Nanobody mutations against bacterial isochorismatase

Target, isochorismatase of the bacterial enterobactin siderophore pathway: MSEIPGTKEELRALIAEKLEIDPGEIADDDDLIEWGLNSVTTMGLAGRWRRAGLDVDAKTLVRNVTVNGWWALLAAA

Starting nanobody, numbered sequentially rather than by an antibody scheme: QVQLQESGGGLVQAGGSLRLSCAASGNLDGLFSMGWYRQAPGKEREFVASIRSNGKTNYADSVKGRFTISRDNAKNTVYLQMNSLKPEDTAVYYCAVLLRPPGYGGPLEKYWGQGTQVTVSS

Modelled complex:
Amino acid sequence: MSEIPGTKEELRALIAEKLEIDPGEIADDDDLIEWGLNSVTTMGLAGRWRRAGLDVDAKTLVRNVTVNGWWALLAAA
Amino acid sequence: QVQLQESGGGLVQAGGSLRLSCAASGNLDGLFSMGWYRQAPGKEREFVASIRSNGKTNYADSVKGRFTISRDNAKNTVYLQMNSLKPEDTAVYYCAVLLRPPGYGGPLEKYWGQGTQVTVSS
Repeated sequence: MSEIPGTKEELRALIAEKLEIDPGEIADDDDLIEWGLNSVTTMGLAGRWRRAGLDVDAKTLVRNVTVNGWWALLAAA
Repeated sequence: QVQLQESGGGLVQAGGSLRLSCAASGNLDGLFSMGWYRQAPGKEREFVASIRSNGKTNYADSVKGRFTISRDNAKNTVYLQMNSLKPEDTAVYYCAVLLRPPGYGGPLEKYWGQGTQVTVSS
């Protein structure tokens, strides 16, 4: 099972799982902090993705806390 | 504590329309969204539509263009207008309310209604 989402929909599903909501509720440009995403979860994901080889850090993730913002970072790596 | 009262379900032929209502009462401090989920026999409950406190709406792909969610702020009541109904829409429809917990971040608190049956015959 890949540690890094390969599609935007896989990323949305992962975020929705952490937020304990249906992925259909999240719009791509929703502020995930408003949905309850906290810094511990964000740092955990950043660490997990860095261990899998992705060049991204938690500071970058916390600036663009949306599905679109995170997908842009994941797709560019 | 939040109380949700659903109404408007029923039996309808394919192609027909129904309008669901859900009135919310009690302590609605921190209200984030009101919306609808559904659960068909043998399936998991799935998201249908929601409307945020700021008026933003979101829909499942399977209902876009056919269902419309709206809200009467004075009555704390959410409506789901369901048009062009299909047999696949047959399910128990549940009203859902999400509240932001006080203090700091974390998962929103979810409250559910008892459900109203929608049956679409072919």

All structures and binding effects described here are computed, and none is measured in a laboratory.

Variant 1. Does mutating the binder's Asn58 to Phe, in CDR2, disrupt association with the target? Result: Yes, association is predicted to weaken. Asn58 hydrogen-bonds to the backbone of target Gly24 and Glu25, and with Phe the binder cannot be placed reliably. A phenyl ring cannot make those bonds, which the starting design may depend on. The starting design remains the running best.

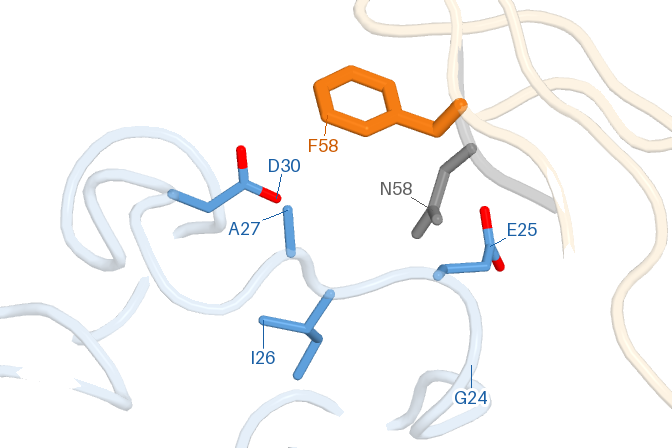
Binder Asn58 to Phe near target Gly24, Glu25 and Ala27, with the old side chain gray, the new one orange and target residues blue. The close-ups each come from a single predicted structure, whose polar contacts are dashed; only those that persist from model to model count as bonds in the text.

Variant 2. Evaluate Arg100 to Phe with Gly105 to Leu, both in CDR3: better binder, worse binder, or equivalent? Result: Equivalent, as modelled. Arg100 rests against target Glu34 and hydrogen-bonds to its backbone, whereas Phe100 lies against target Trp35. Gly105 grazes target Gly36, and Leu105 finds no lasting partner. Binder Arg52 also loses its bond to the backbone of target Glu25. The new aromatic contact may offset these losses. Neither mutation is kept.

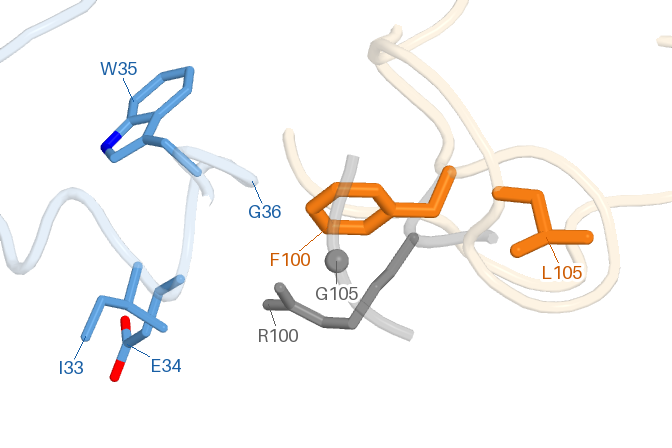
Binder Arg100 to Phe and Gly105 to Leu, with target Ile33, Glu34, Trp35 and Gly36.

Variant 3. Is the CDR3 variant Lys110 to Glu worth pursuing for binding? Result: No, it is predicted to bind far worse. Lys110 donates a hydrogen bond to the backbone of target Glu20, while the variant has no dependable docked position. Glu cannot donate that bond, and its negative charge is probably unwelcome beside this acidic surface. Lys110 stays.

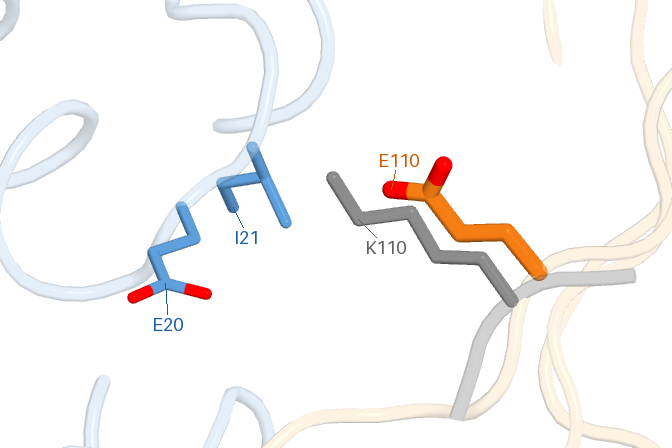
Binder Lys110 to Glu, with target Glu20 and Ile21.

Variant 4. Does Lys56 to Leu, in CDR2, raise binding? Result: It doesn't; it lowers predicted binding. Lys56 forms salt bridges with Asp29 and Asp30 of the target. With Leu, the model is unsure where the binder sits. An uncharged side chain cannot pair with these aspartates, so the bridges likely help hold the starting arrangement together. The mutation is dropped.

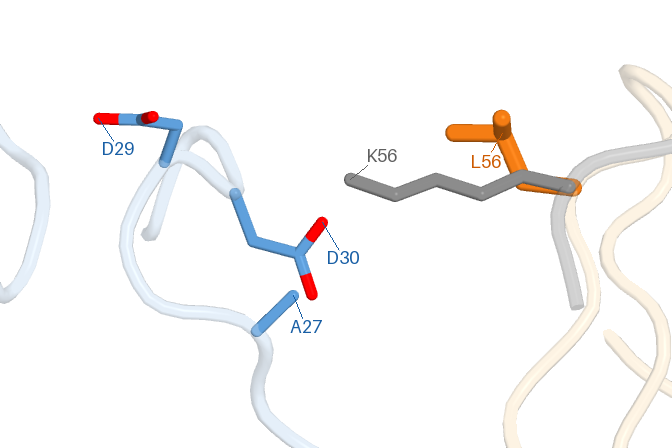
Binder Lys56 to Leu, with target Ala27, Asp29 and Asp30.

Variant 5. Classify the effect of Tyr104 to Leu, in CDR3, on interface affinity: enhancing, neutral, or detrimental? Result: Neutral in the prediction. Neither side chain keeps a steady hold on the target, which may be why the exchange matters so little. Binder Arg100 stops packing against target Glu34, at no evident cost. The running best is unchanged.

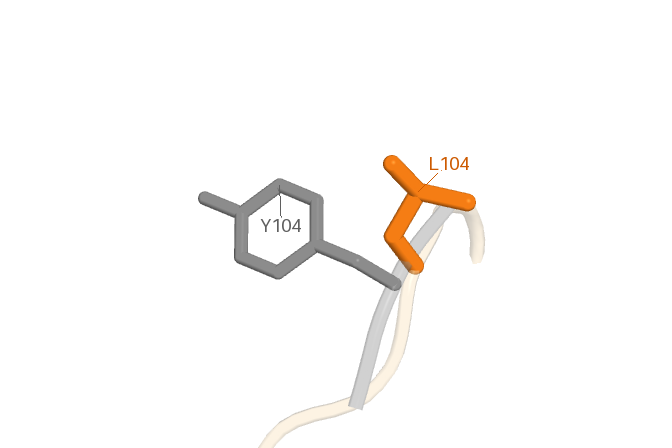
Binder Tyr104 to Leu, with no target residue close enough to draw.

Variant 6. What's the verdict on Leu98 to Arg, in CDR3? Result: Favourable: predicted binding improves. Leu98 lies against target Trp35, whereas Arg98 forms a salt bridge with Glu25, in a helical part of the target. The binder shifts, bringing its Asn58, Pro101 and Pro102 against target Ala27, Trp35 and Ile21, respectively. In exchange, binder Phe32 leaves target Glu34, binder Tyr37 leaves target Asp22, and binder Arg52 loses its bond to the backbone of target Glu25. A long, positive side chain seems to suit this acidic site, though the rearranged packing may contribute too. This variant becomes the running best.

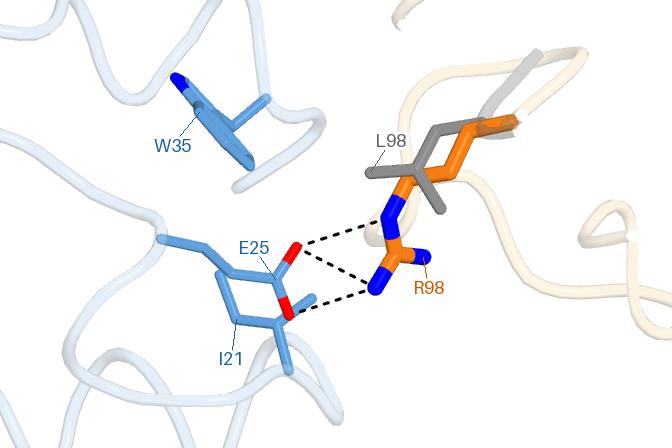
Binder Leu98 to Arg, with target Ile21, Glu25 and Trp35.

Variant 7. Do Pro102 to Gln and Tyr104 to Phe, together in CDR3, disrupt the binder's association with the target? Result: Yes, the modelled association is weaker. In the running best, Pro102 nestles against target Ile21 and Trp35, and Tyr104 against target Gly36. Neither replacement stays in contact. As the binder moves, its Gly103 loses a backbone hydrogen bond with target Trp35, and its Asn58 and Pro101 lose their new packing. Fresh contacts from binder Phe32, Arg98 and Leu108 apparently do not compensate. Proline's rigidity may help shape the loop, but the two effects cannot be separated. Both mutations are dropped.

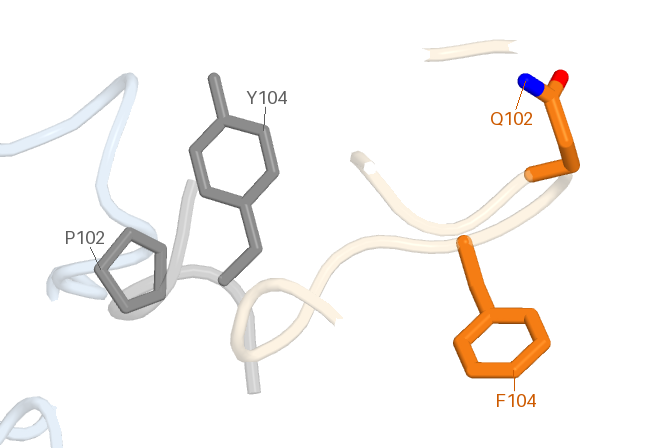
Binder Pro102 to Gln and Tyr104 to Phe, with the old binder laid onto the new pose and no target residue near enough to draw.

Variant 8. Evaluate Asn58 to Phe in CDR2, now with the binder's Arg98 present: better binder, worse binder, or equivalent? Result: Better binder, by prediction. Phe58 gives up the hydrogen bonds to the backbone of target Gly24 and Glu25 but keeps contact with target Ala27, whose methyl group suits a nonpolar ring. The binder shifts again. Its Arg52 regains the bond to the backbone of target Glu25, its Arg98 meets target Trp35, and its Arg100 forms a salt bridge with target Glu34. Meanwhile, binder Lys56 loses both salt bridges and binder Pro101 leaves target Trp35. The same mutation is harmful in variant 1, so Arg98 plausibly supplies an anchor that makes the Asn58 bonds dispensable. The running best now carries Phe58 and Arg98.

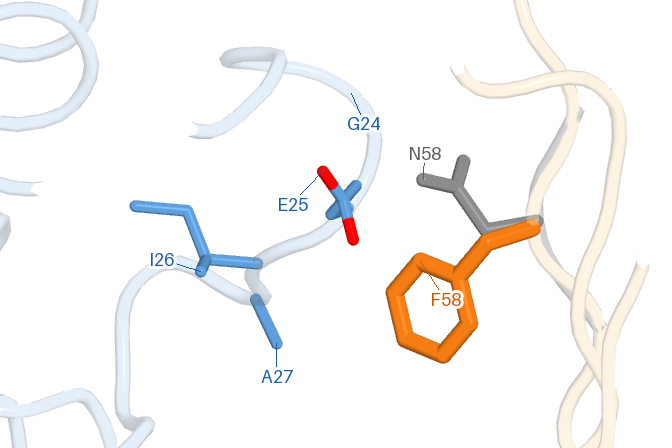
Binder Asn58 to Phe beside target Gly24, Glu25, Ile26 and Ala27, with the old binder laid onto the new pose.

Variant 9. Is the CDR2 variant Lys56 to Arg worth pursuing? Result: Not for binding, which is predicted to stay about the same. Lys56 now only brushes target Ala27, while Arg56 reaches target Asp29 to form a salt bridge. The added contact brings no clear benefit, perhaps because pairing the charges barely repays the cost of displacing their water. Lys56 is retained.

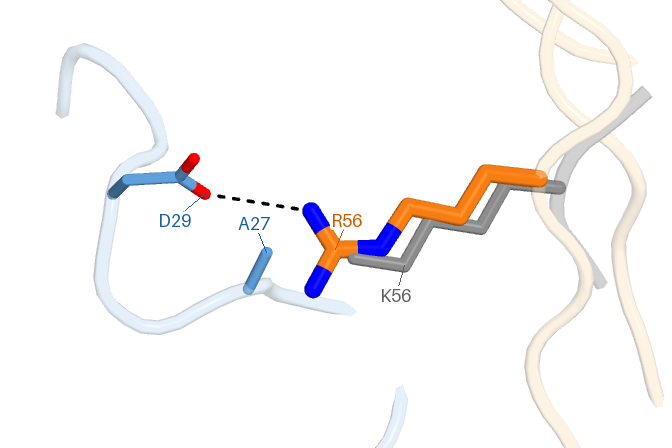
Binder Lys56 to Arg, with target Ala27 and Asp29.

Variant 10. Does Phe32 to Tyr in CDR1, combined with Pro107 to Ser in CDR3, raise binding? Result: It doesn't; it lowers predicted binding sharply. Either ring at binder position 32 lies against target Trp35. Pro107 sits against target Gly36, which Ser107 only skims, and binder Phe58 gains contact with target Glu25. These modest changes hardly explain so large a drop. Losing proline may loosen CDR3, but this variant isolates neither mutation, and it is set aside.

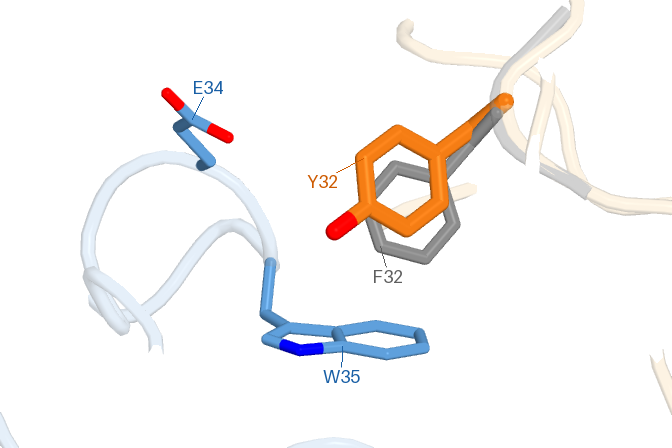
Binder Phe32 to Tyr beside target Glu34 and Trp35, with the old binder laid onto the new pose.

Variant 11. Classify the effect of Lys110 to Arg, in CDR3, on interface affinity: enhancing, neutral, or detrimental? Result: Neutral, as computed. In the running best, Lys110 no longer has a consistent partner on the target, and Arg110 finds none either. Unlike Glu, Arg preserves the positive charge, which may be why it is tolerated. The running best keeps Lys110.

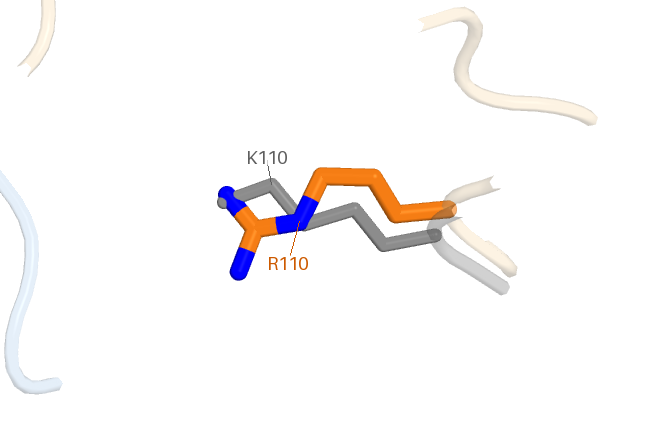
Binder Lys110 to Arg, with no target residue close enough to show.

Variant 12. What's the verdict on Ser53 to Trp in CDR2 together with Pro107 to Ser in CDR3? Result: Unfavourable, with much weaker predicted binding. Binder position 53 makes no sustained target contact as either Ser or Trp. Ser107 trades proline's packing against target Gly36 for glancing contact with target Ile33, Glu34 and Gly36. Two large losses now share Pro107 to Ser, making it the likely cause, although neither tests it alone. Both mutations are discarded.

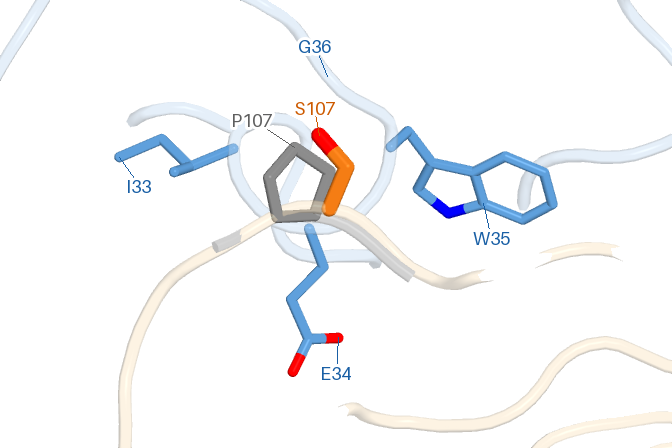
Binder Pro107 to Ser, with target Ile33, Glu34, Trp35 and Gly36.

Variant 13. Does Arg100 to Lys, in CDR3, disrupt the binder's association with the target? Result: No, predicted association is essentially unaffected. Both side chains lie along target Glu34 and form a salt bridge with it. A positive charge on a long, flexible chain appears sufficient for this contact. Arg100 stays in the running best.

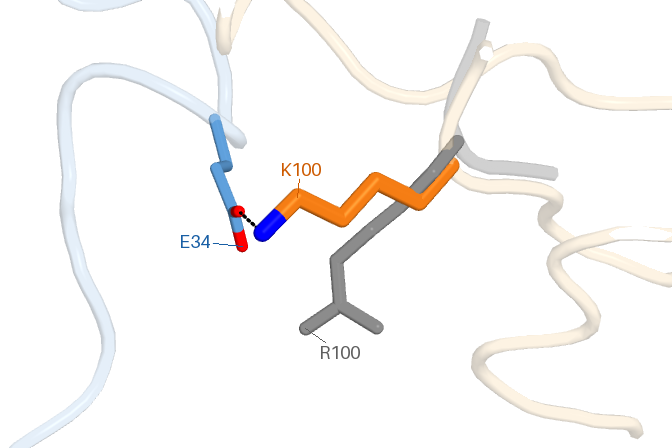
Binder Arg100 to Lys, with target Glu34.

Variant 14. Evaluate Lys56 to Tyr with Phe58 to Thr, both in CDR2: better binder, worse binder, or equivalent? Result: A far worse binder in the model. Tyr56 settles against target Ala27, which Lys56 only grazes. Phe58's packing against that alanine is lost, however, and Thr58 scarcely reaches target Gly24 and Glu25. Threonine may be too small to replace the ring, although Tyr56 also removes a positive charge facing an acidic target. Either mutation could be responsible, and neither is kept.

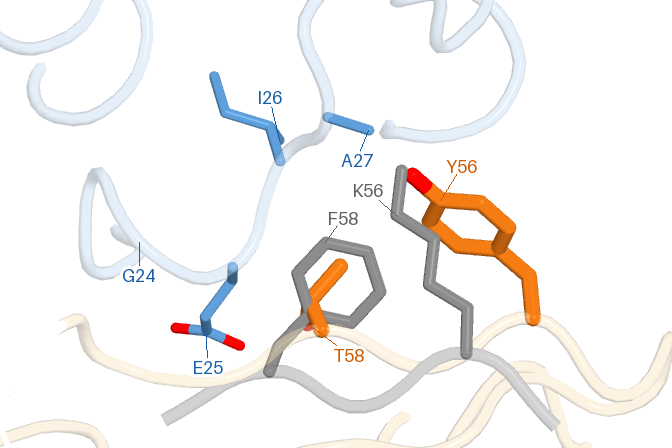
Binder Phe58 to Thr and Lys56 to Tyr, with target Gly24, Glu25, Ile26 and Ala27.

Variant 15. Is the CDR3 variant Leu108 to Ala worth pursuing for binding? Result: No, it is expected to bind far worse. Leu108 presses against target Glu34, and their backbones share a hydrogen bond. With Ala, no trustworthy arrangement of the complex emerges. Alanine could in principle make the same backbone bond, so leucine's bulk probably helps hold this stretch in place. Leu108 is retained.

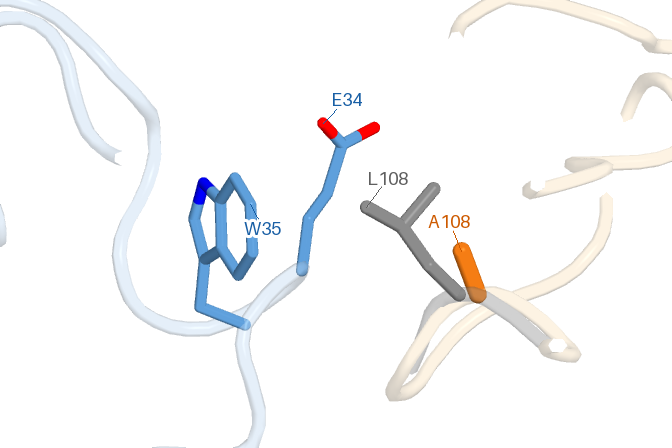
Binder Leu108 to Ala beside target Glu34 and Trp35, with the variant laid onto the earlier design's pose.

Variant 16. Does Phe32 to Pro, in CDR1, raise binding? Result: It doesn't; predicted binding falls steeply. Phe32 rests against target Trp35, whereas the proline variant cannot be positioned with confidence. Proline removes the aromatic surface and constrains the backbone, and either change could unsettle the interface. The mutation is dropped.

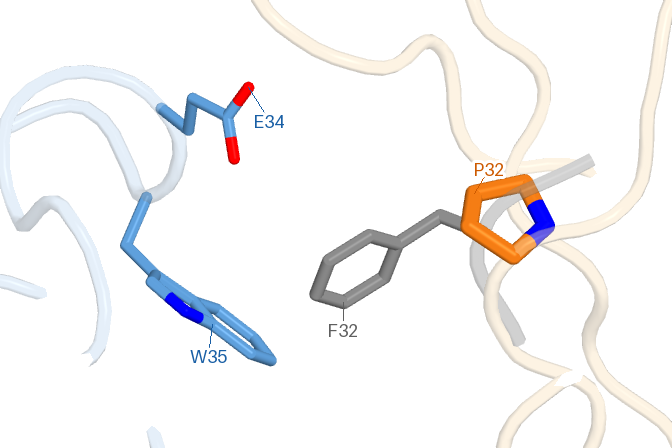
Binder Phe32 to Pro beside target Glu34 and Trp35, with the variant laid onto the earlier design's pose.

Variant 17. Classify the effect of Phe32 to Tyr in CDR1 plus Lys110 to Arg in CDR3 on interface affinity: enhancing, neutral, or detrimental? Result: Enhancing, according to the prediction. Tyr32 keeps the ring contact with target Trp35, adds a hydrogen bond to that residue and also meets target Glu34. Arg110 lightly touches target Glu25, where Lys110 has no regular contact, and binder Phe58 extends its packing to target Glu25 and Ile26. Since Lys110 to Arg alone is neutral in variant 11, tyrosine's hydroxyl is the likelier source of the gain, though the mutations may cooperate. This also adds to the suspicion on Ser107 in variant 10. Both mutations are carried forward.

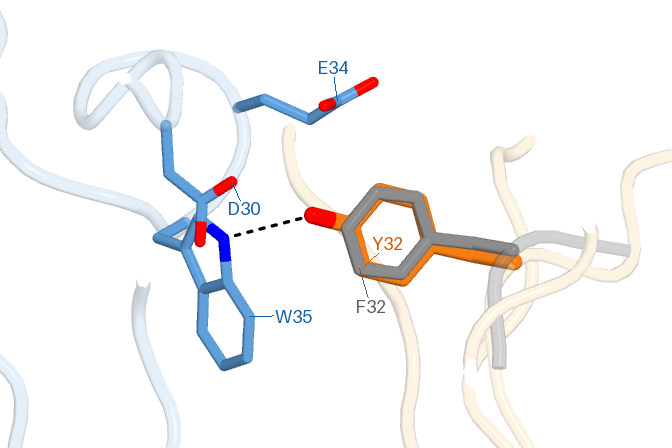
Binder Phe32 to Tyr, with target Asp30, Glu34 and Trp35.

The overall best is variant 17, which combines Phe32 to Tyr, Asn58 to Phe, Leu98 to Arg and Lys110 to Arg. It is predicted to bind far better than the starting design, and its interface is modelled with confidence.

Final nanobody: QVQLQESGGGLVQAGGSLRLSCAASGNLDGLYSMGWYRQAPGKEREFVASIRSNGKTFYADSVKGRFTISRDNAKNTVYLQMNSLKPEDTAVYYCAVRLRPPGYGGPLERYWGQGTQVTVSS

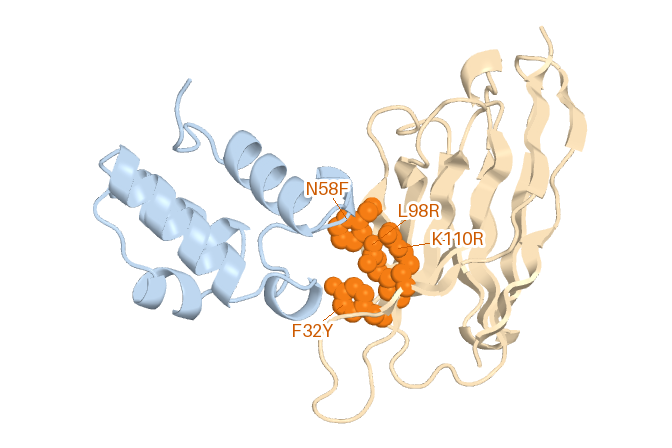
The whole final complex, with the target pale blue, the binder pale orange and side chains that differ from the start as orange spheres.

What does this target want from a binder? The predictions favour long, positive side chains facing its acidic residues: binder Arg98 at target Glu25, binder Arg52 at target Asp30, and Arg or Lys at binder position 100 for target Glu34. The nanobody framework adds a hydrogen bond from Tyr37 to target Glu25, and packing from Phe47 across target Asp22, Gly24 and Glu25.

Around these charges, the predictions favour an aromatic ring at binder position 32 against target Trp35, with Tyr also offering a hydrogen bond. Once binder Arg98 is present, they prefer Phe at position 58, lying over target Glu25, Ile26 and Ala27. They also support keeping binder Pro107 and Leu108 against the target stretch from Glu34 to Gly36.

The predictions argue against Glu110, Pro32 or Ala108 in the binder, and against the tested pairs containing Ser107, Thr58 or Gln102. Other preferences seem to depend on how the binder sits: its Lys56 appears important while it bridges the target's aspartates, yet restoring a bridge with Arg after the binder shifts brings no predicted gain.